Side-chain swaps in a minibinder modeled against an aspartyl-tRNA amidotransferase

The surface that the binder covers is a mostly helical face of an aspartyl-tRNA amidotransferase from Bacteria candidate phyla, where nonpolar side chains lie among basic and neutral polar ones. The binder is a 66-residue miniprotein with two main helices. All structures and effects on binding described here are computed, and none has been tested by experiment.

Target sequence: MSLLETLRIDMKTAIKAGNTDIVQILKIVLATIQNAQISSDKELTDTDIQKILRKETNKIEDSISQYSKMGRKDLVKSEKKDLEIMRKYLPELMNDKEIKEVVSKKITQLGVKDIKEIGKVMGVVMKELNGKADGNSVRNIVQEMLNNG

Starting binder sequence: SRRRYRLSPYDYYKMQKELQPVSEDFDKEYEELLKSGDGDDKAVDELVDRLDRRLERTIDRYLAIQ

Here is the predicted structure of the unmutated complex.
């Protein structure tokens, strides 16, 4: 079952349960996905949808940081609730140890030893880890391994 | 195809403003559903389907202008 169908089913379930907070978040999520689908020349994959959701959660995390600096604990609590609901549909990001294992395997598989070939490594690793790992963490790890090789 | 055109920043802003009434109408209909206690599967399906259709129609109108 696709992620889009799961989101629609969960929205219907939340409506039946009277869980207004979930209904409101899923309403926004579905609207955002539909806007992206209509603007795209291809059918959105689950990975595409996860990227959209990740972008939205990043905005919420930024808001939490700002509200915390302002001492607005009420708004922080509200935003954290929304964040928790959206994270249900996202895989947990890989930690640095897990990323290093994949990167090391790909560097060996490709036979890359030179930092000049970082683009080749990044292309292959990001294709495999798309949506599963923080892109900056992957880049830093790849740079570290190629520089230390 | 129309999906390949990108909206100008002004058209995107204007589209977002027209989506707000769609969201507000959904909220009103949802509140009425809760008050009536008539939350059977058909009523819920129709509510979500109406939201989807109105979102799609509003967005398509702006893409069709391009």
């Amino acid at each position: 079952m696709s992620l889009l169908e799961t989101l629609r089913i969960d929205m219907k379930t939340a409506i039946k349960a009277g869980n207004t907070d979930i209904v409101q978040i899923l309403k926004i999520v579905l609207a955002t996905i539909q806007n992206a689908q209509i603007s795209s020349d291809k059918e959105l994959t689950d990975t595409d949808i996860q990227k959209i959701l990740r972008k939205e959660t990043n905005k919420i995390e930024d808001s939490i940081s700002q509200y915390s600096k302002m001492g607005r604990k009420d708004l922080v609590k509200s935003e954290k609730k929304d964040l928790e609901i959206m994270r249900k549909y996202l895989p947990e990001l890989m930690n640095d140890k897990e990323i290093k294992e994949v990167v090391s395997k790909k560097i060996t598989q490709l036979g890359v030893k030179d930092i000049k070939e970082i683009g080749k490594v990044m292309g292959v690793v990001m294709k495999e880890l798309n949506g599963k790992a923080d892109g900056n963490s992957v880049r830093n790890i790849v740079q570290e391994m190629l520089n230390n090789g | 195809s129309r999906r390949r055109y990108r909206l100008s920043p002004y058209d995107y802003y204007k589209m977002q403003k027209e989506l707000q009434p769609v969201s507000e109408d959904f909220d009103k209909e949802y509140e009425e559903l809760l008050k009536s206690g008539d939350g059977d599967d058909k009523a819920v399906d129709e509510l979500v389907d109406r939201l989807d259709r109105r979102l799609e129609r509003t967005i398509d109108r702006y893409l069709a202008i391009q």

Each mutant is compared with the parent sequence, meaning the best design up to that point, and every swap is in the binder. The starting design cannot be placed reliably on the target, so its contacts are unknown.

(1) With Leu63→Gln, the binder's predicted hold on the target stays about the same. The swap replaces a nonpolar side chain late in the second helix with a polar amide. Neither version settles into a dependable position, and the parent sequence is kept.

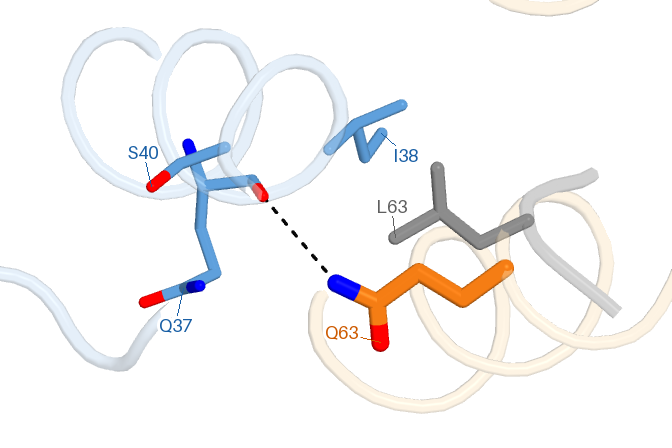
Leu63→Gln with target Gln37, Ile38 and Ser40, the old binder overlaid on the new pose; in close-ups the old side chain is gray, the new one orange and the target's residues blue. Each close-up shows one of several predicted models, with close polar atoms joined by dashes; the text goes by what most predictions agree on, which may be fewer bonds.

(2) Here Ser23→Lys is examined, and predicted binding is diminished. A small hydroxyl side chain in the first helix becomes long and positively charged. Such a charge might be unwelcome near a lysine-rich surface, but the placement is too uncertain to show this. The swap is dropped.

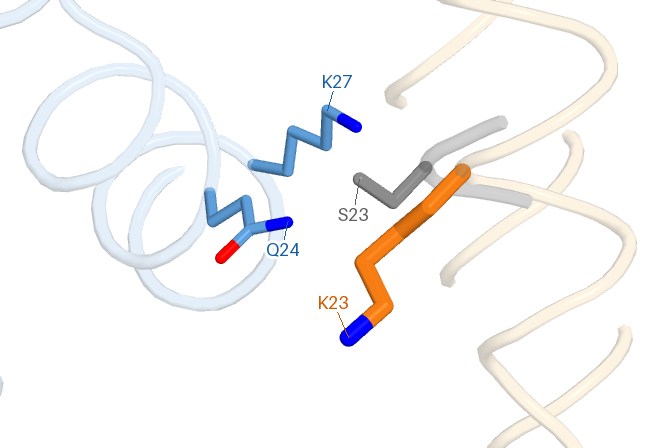
Ser23→Lys with target Gln24 and Lys27, the old binder overlaid on the new pose.

(3) Given Phe26→Leu, the model expects weaker binding. Leucine keeps this first-helix position hydrophobic but lacks the size and flat face of the ring. No trustworthy contacts are available to explain the loss, and Phe26 stays.

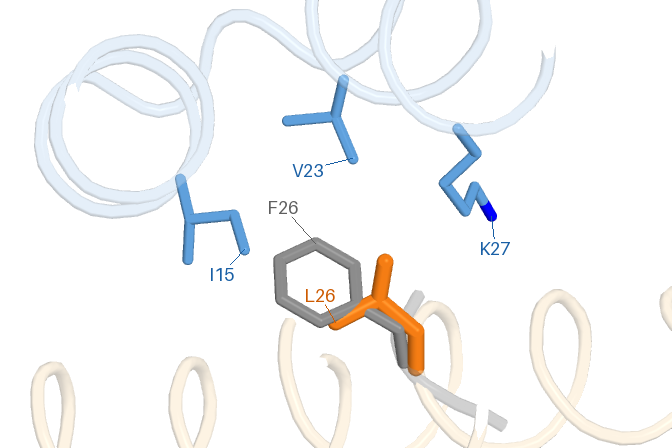
Phe26→Leu with target Ile15, Val23 and Lys27, the old binder overlaid on the new pose.

(4) The mutant carrying Arg3→Lys and Leu34→Gly is predicted to bind about as well as the parent sequence. One swap conserves a positive charge in the N-terminal loop, and the other removes a side chain from the first helix. The binding position remains unresolved, and neither is retained.

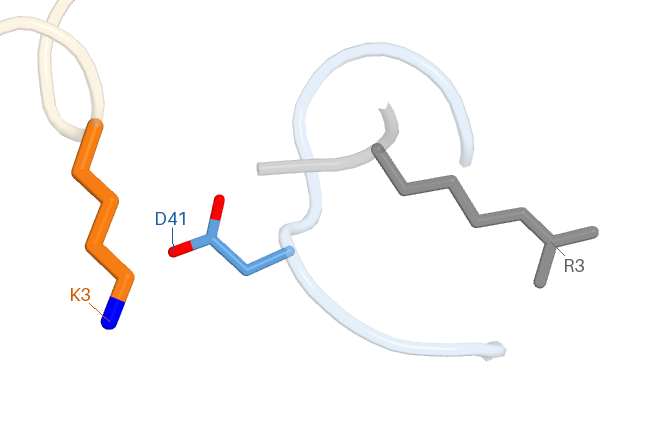
Arg3→Lys with target Asp41, the old binder overlaid on the new pose.

(5) With Phe26→Tyr, the hold on the target is expected to loosen. The ring survives and gains a hydroxyl group. Since leucine also fares worse, the position may prefer a side chain that is both aromatic and wholly nonpolar, although no reliable pose supports that inference yet. Phe26 is again kept.

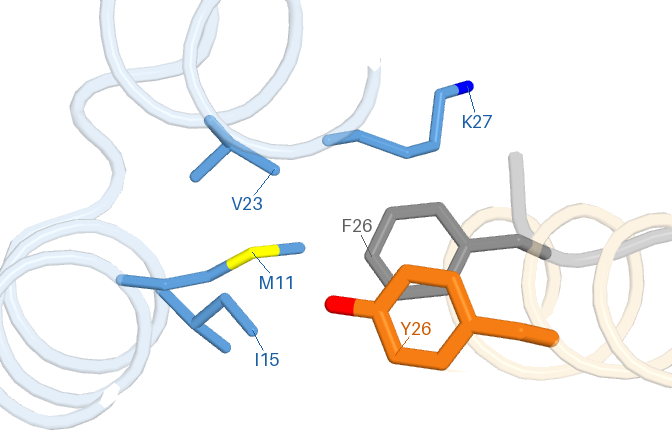
Phe26→Tyr with target Met11, Ile15, Val23 and Lys27.

(6) The swap Asp45→Thr leaves predicted binding essentially unaffected. It removes a negative charge from the second helix. Because the binder is poorly located both before and after, the result says little about what that charge could offer in a settled interface. The parent sequence stands.

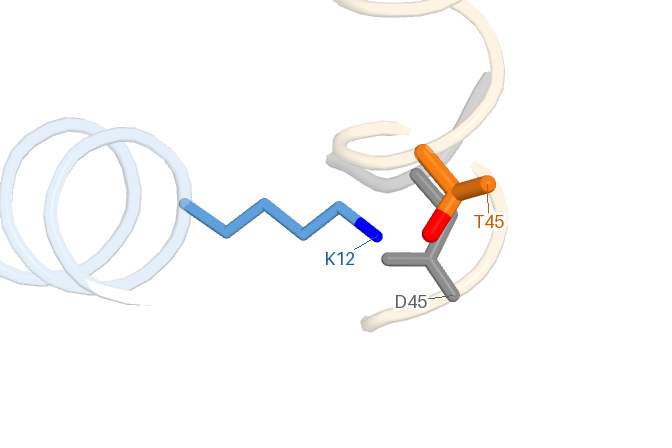
Asp45→Thr with target Lys12.

(7) Given Val44→Gln and Ile59→Leu together, the model expects diminished binding. Both lie in the second helix, where the first makes a small nonpolar residue longer and polar and the second only moves a branch point. With no defined interface, the loss cannot be assigned to either, and both are discarded.

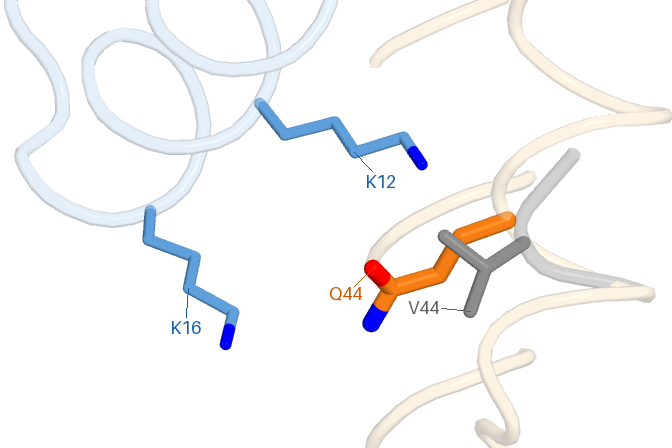
Val44→Gln with target Lys12 and Lys16, the old binder overlaid on the new pose.

(8) Pairing Ser23→Gly with Asp27→Glu gives a predicted loss of affinity. Glycine tends to destabilize a helix, while glutamate carries the same charge as aspartate on a longer arm. Either first-helix swap could be responsible, as the contacts remain unknown. Neither is carried forward.

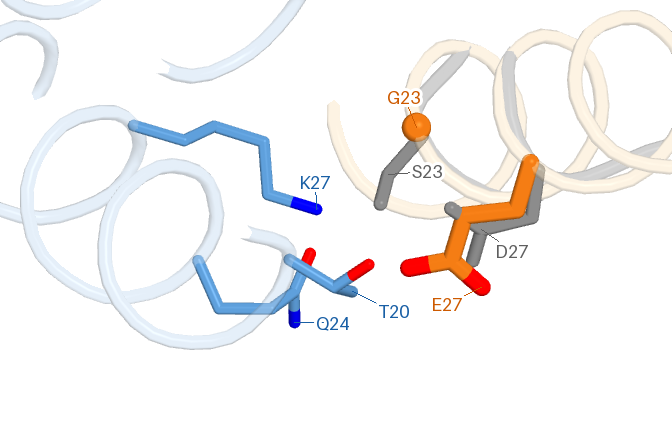
Ser23→Gly and Asp27→Glu with target Thr20, Gln24 and Lys27, the old binder overlaid on the new pose.

(9) With Leu55→Phe, the modeled hold on the target is little changed. A bulkier hydrophobic side chain here in the second helix is not enough to fix the binder in place, and Leu55 remains.

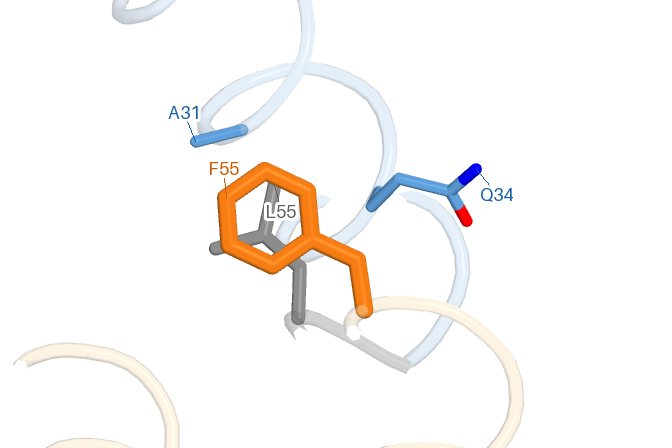
Leu55→Phe with target Ala31 and Gln34.

(10) Here Arg3→Pro and Asp41→Leu are examined together, and predicted binding falls. Proline constrains the N-terminal loop and removes a positive charge, while leucine replaces an acid early in the second helix. The uncertain placement leaves the cause open, and the pair is set aside.

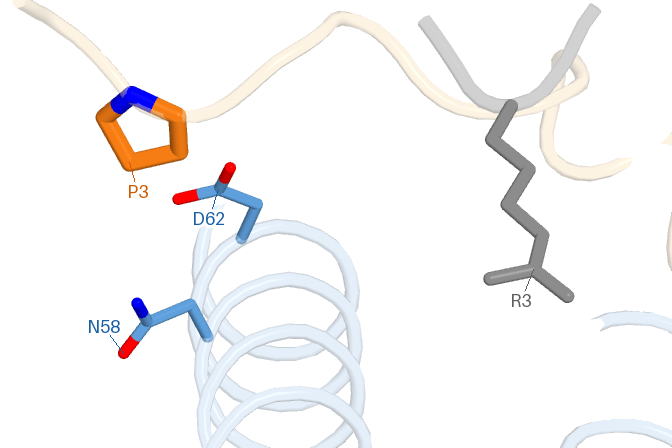
Arg3→Pro with target Asn58 and Asp62, the old binder overlaid on the new pose.

(11) Given Asp27→Glu alone, the model expects poorer binding. This swap could therefore account for the loss in mutant 8 without help from the glycine. Since the charge is conserved, side-chain length or geometry presumably matters, though there are no dependable contacts to confirm it. Asp27 is kept.

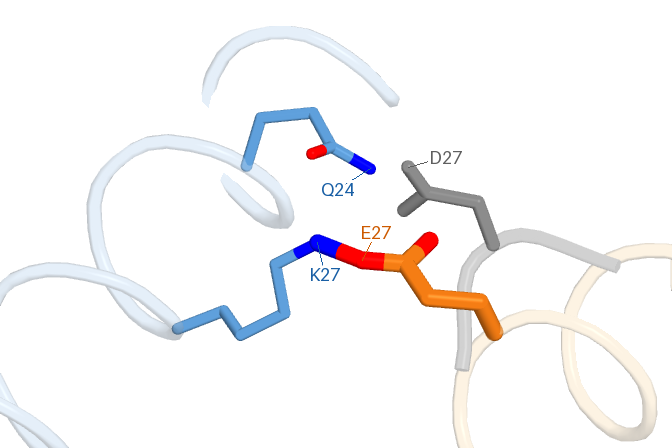
Asp27→Glu with target Gln24 and Lys27.

(12) The mutant carrying Ser23→Met and Ile59→Lys shows a predicted gain in affinity. The binder now takes up a well-defined position. Met23, in the first helix, rests against target Lys27 and Ala31, and Lys59, in the second, lies along target Gln34, Gln37 and Ile38. Methionine plausibly supplies nonpolar surface that serine lacks, without the charge introduced in mutant 2. Lysine can lay its hydrocarbon stem against isoleucine while its tip stays in polar surroundings. Neither swap is tried alone, so the credit belongs to the pair, and this mutant becomes the parent sequence.

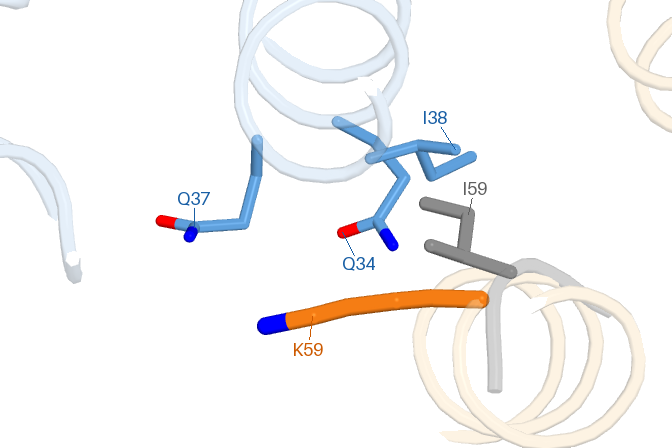
Ile59→Lys with target Gln34, Gln37 and Ile38, the old binder overlaid on the new pose.

(13) With Asp41→Lys and Glu56→Leu, the hold on the target is predicted to loosen sharply. In the parent sequence, these second-helix acids both reach the target: Asp41 touches Lys16 and forms a salt bridge with it, and Glu56 grazes Arg8 and Gln34. The mutant no longer has a reliable binding position. Reversing a charge beside target Lys16 probably turns attraction into repulsion, and removing an acid near target Arg8 may add to the cost, but the two effects cannot be separated. Both swaps are rejected.

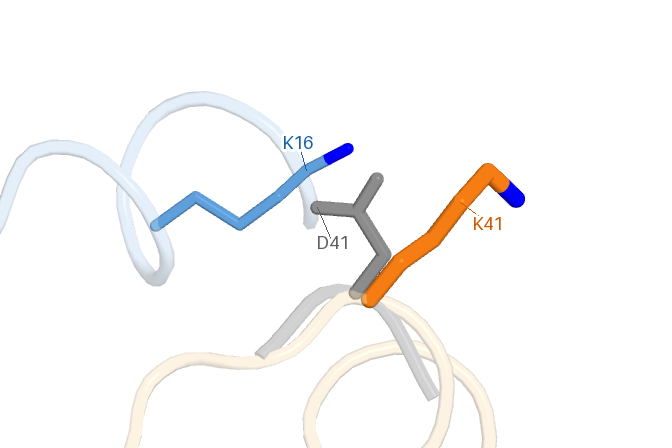
Asp41→Lys with target Lys16.

(14) Here Gly39→Tyr is examined, and predicted binding is greatly enhanced. The glycine, in the loop between the helices, has no lasting contact with the target, and the tyrosine only brushes target Ile15, Lys16 and Gly18. The binder also repositions. Its Gln16 gains a backbone hydrogen bond to target Asn35 and contact with target Ile38, and its Leu19 meets target Gln34. Meanwhile binder Met15 leaves target Ile38, and binder Tyr30 loses both its contact and its hydrogen bond with target Thr20. The light touch of the new ring hardly explains so large a gain, which may come instead from a less flexible loop or the altered seating of the helices. The swap joins the parent sequence.

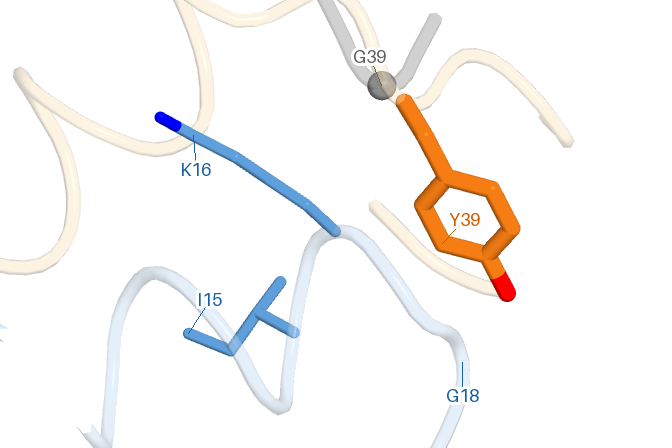
Gly39→Tyr with target Ile15, Lys16 and Gly18.

(15) Given Leu51→Tyr, the model expects improved binding. From the second helix, leucine reaches only target Met11. Tyrosine keeps that contact, extends to target Lys27 and Leu30, and hydrogen-bonds to the backbone of Lys27. The site seems to suit a long ring with a polar tip, which can cover nonpolar surface and still engage the main chain. The binder adjusts again: its Tyr30 recovers the hydrogen bond to target Thr20 and its Leu55 settles against target Leu30 and Ala31, while its Thr58 parts from target Ile38. This mutant is the new parent sequence.

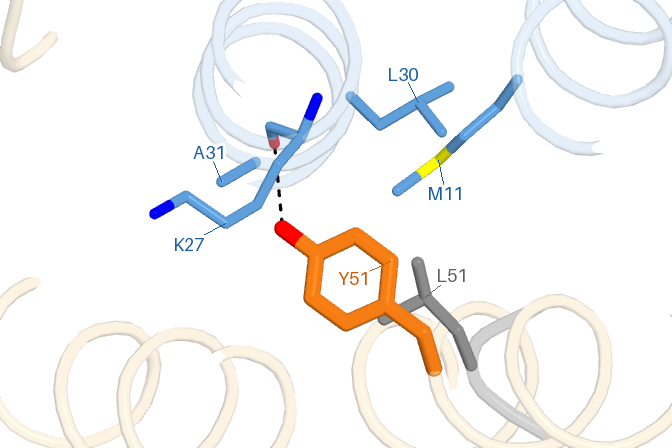
Leu51→Tyr with target Met11, Lys27, Leu30 and Ala31.

(16) The Asp49→Ser mutant is predicted to be roughly on par with the parent sequence. Asp49, in the second helix, forms a salt bridge with target Lys12, whereas serine makes no persistent contact. Binder Asp45, one turn away, switches its salt bridge from target Lys16 to Lys12, which may cushion the loss. Binder Lys14 also comes near the like charge of target Lys59. With no clear advantage, the swap is not adopted.

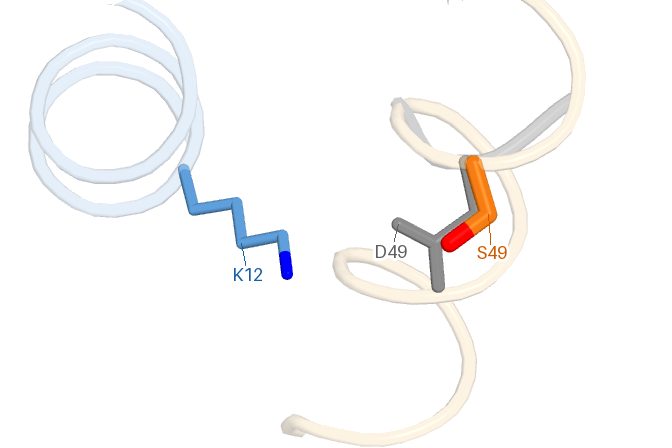
Asp49→Ser with target Lys12.

(17) With Tyr5→Gly and Arg61→Lys, the hold on the target is expected to weaken. Tyr5, in the N-terminal loop, just reaches target Asn35, and glycine gives up that contact. Position 61, in the second helix, stays clear of the target with either side chain. The binder moves, losing the backbone hydrogen bond from its Leu55 to target Gln34 and the bond from its Lys59 to the backbone of target Gln37. Its Asp45 trades target Lys16 for Lys12, and its Leu19 gains contact with target Ala31. The lost hydrogen bonds may explain the decline, but neither swap can be singled out, and both are dropped.

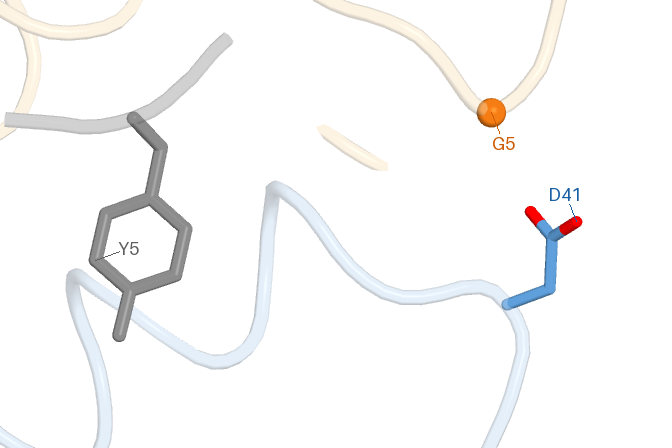
Tyr5→Gly with target Asp41, the old binder overlaid on the new pose.

The best design overall is mutant 15, which carries Ser23→Met, Gly39→Tyr, Leu51→Tyr and Ile59→Lys. It is predicted to bind far better than the starting design, and its interface is modeled with confidence.

Final binder sequence: SRRRYRLSPYDYYKMQKELQPVMEDFDKEYEELLKSGDYDDKAVDELVDRYDRRLERTKDRYLAIQ

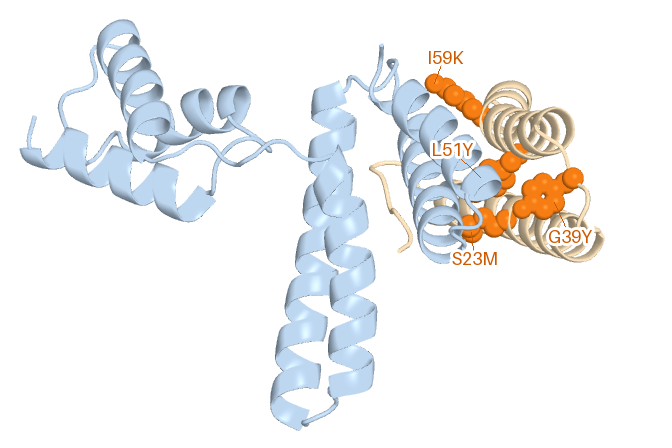
The whole final complex, with the target pale blue, the binder pale orange and the side chains that differ from the start as orange spheres.

Against this target, the predictions favor a hydrophobic and aromatic center. Binder Phe26, Tyr30, Val44, Val48 and Tyr51 together cover target Met11, Ile15, Val23 and Leu30 and the neighboring lysines, with the two tyrosines adding hydrogen bonds to Thr20 and the Lys27 backbone. Binder Met23 and Leu55 extend this cover over target Ala31. Toward the end of that target helix, binder Met15, Leu19, Lys59 and Tyr62 contact Gln34, Asn35 or Ile38, while Leu55, Thr58 and Lys59 supply hydrogen bonds to Gln34 or Gln37. In the connecting loop, tyrosine at binder position 39 is strongly favored over glycine despite its slight contact.

The target's basic residues call for acidic partners. Binder Asp27 pairs with Lys27, Asp45 with Lys16, Asp49 with Lys12, and Asp52 and Glu56 with Arg8, while Asp41 lies against Lys16. Of these, Asp49 appears dispensable, perhaps because a neighboring acid can stand in. The predictions disfavor lysine at binder position 23, leucine or tyrosine at 26 and glutamate at 27, although these are judged before the binder has a settled position. They also disfavor changing Tyr5 to glycine together with Arg61 to lysine and, most strongly, replacing the acids at 41 and 56 with lysine and leucine.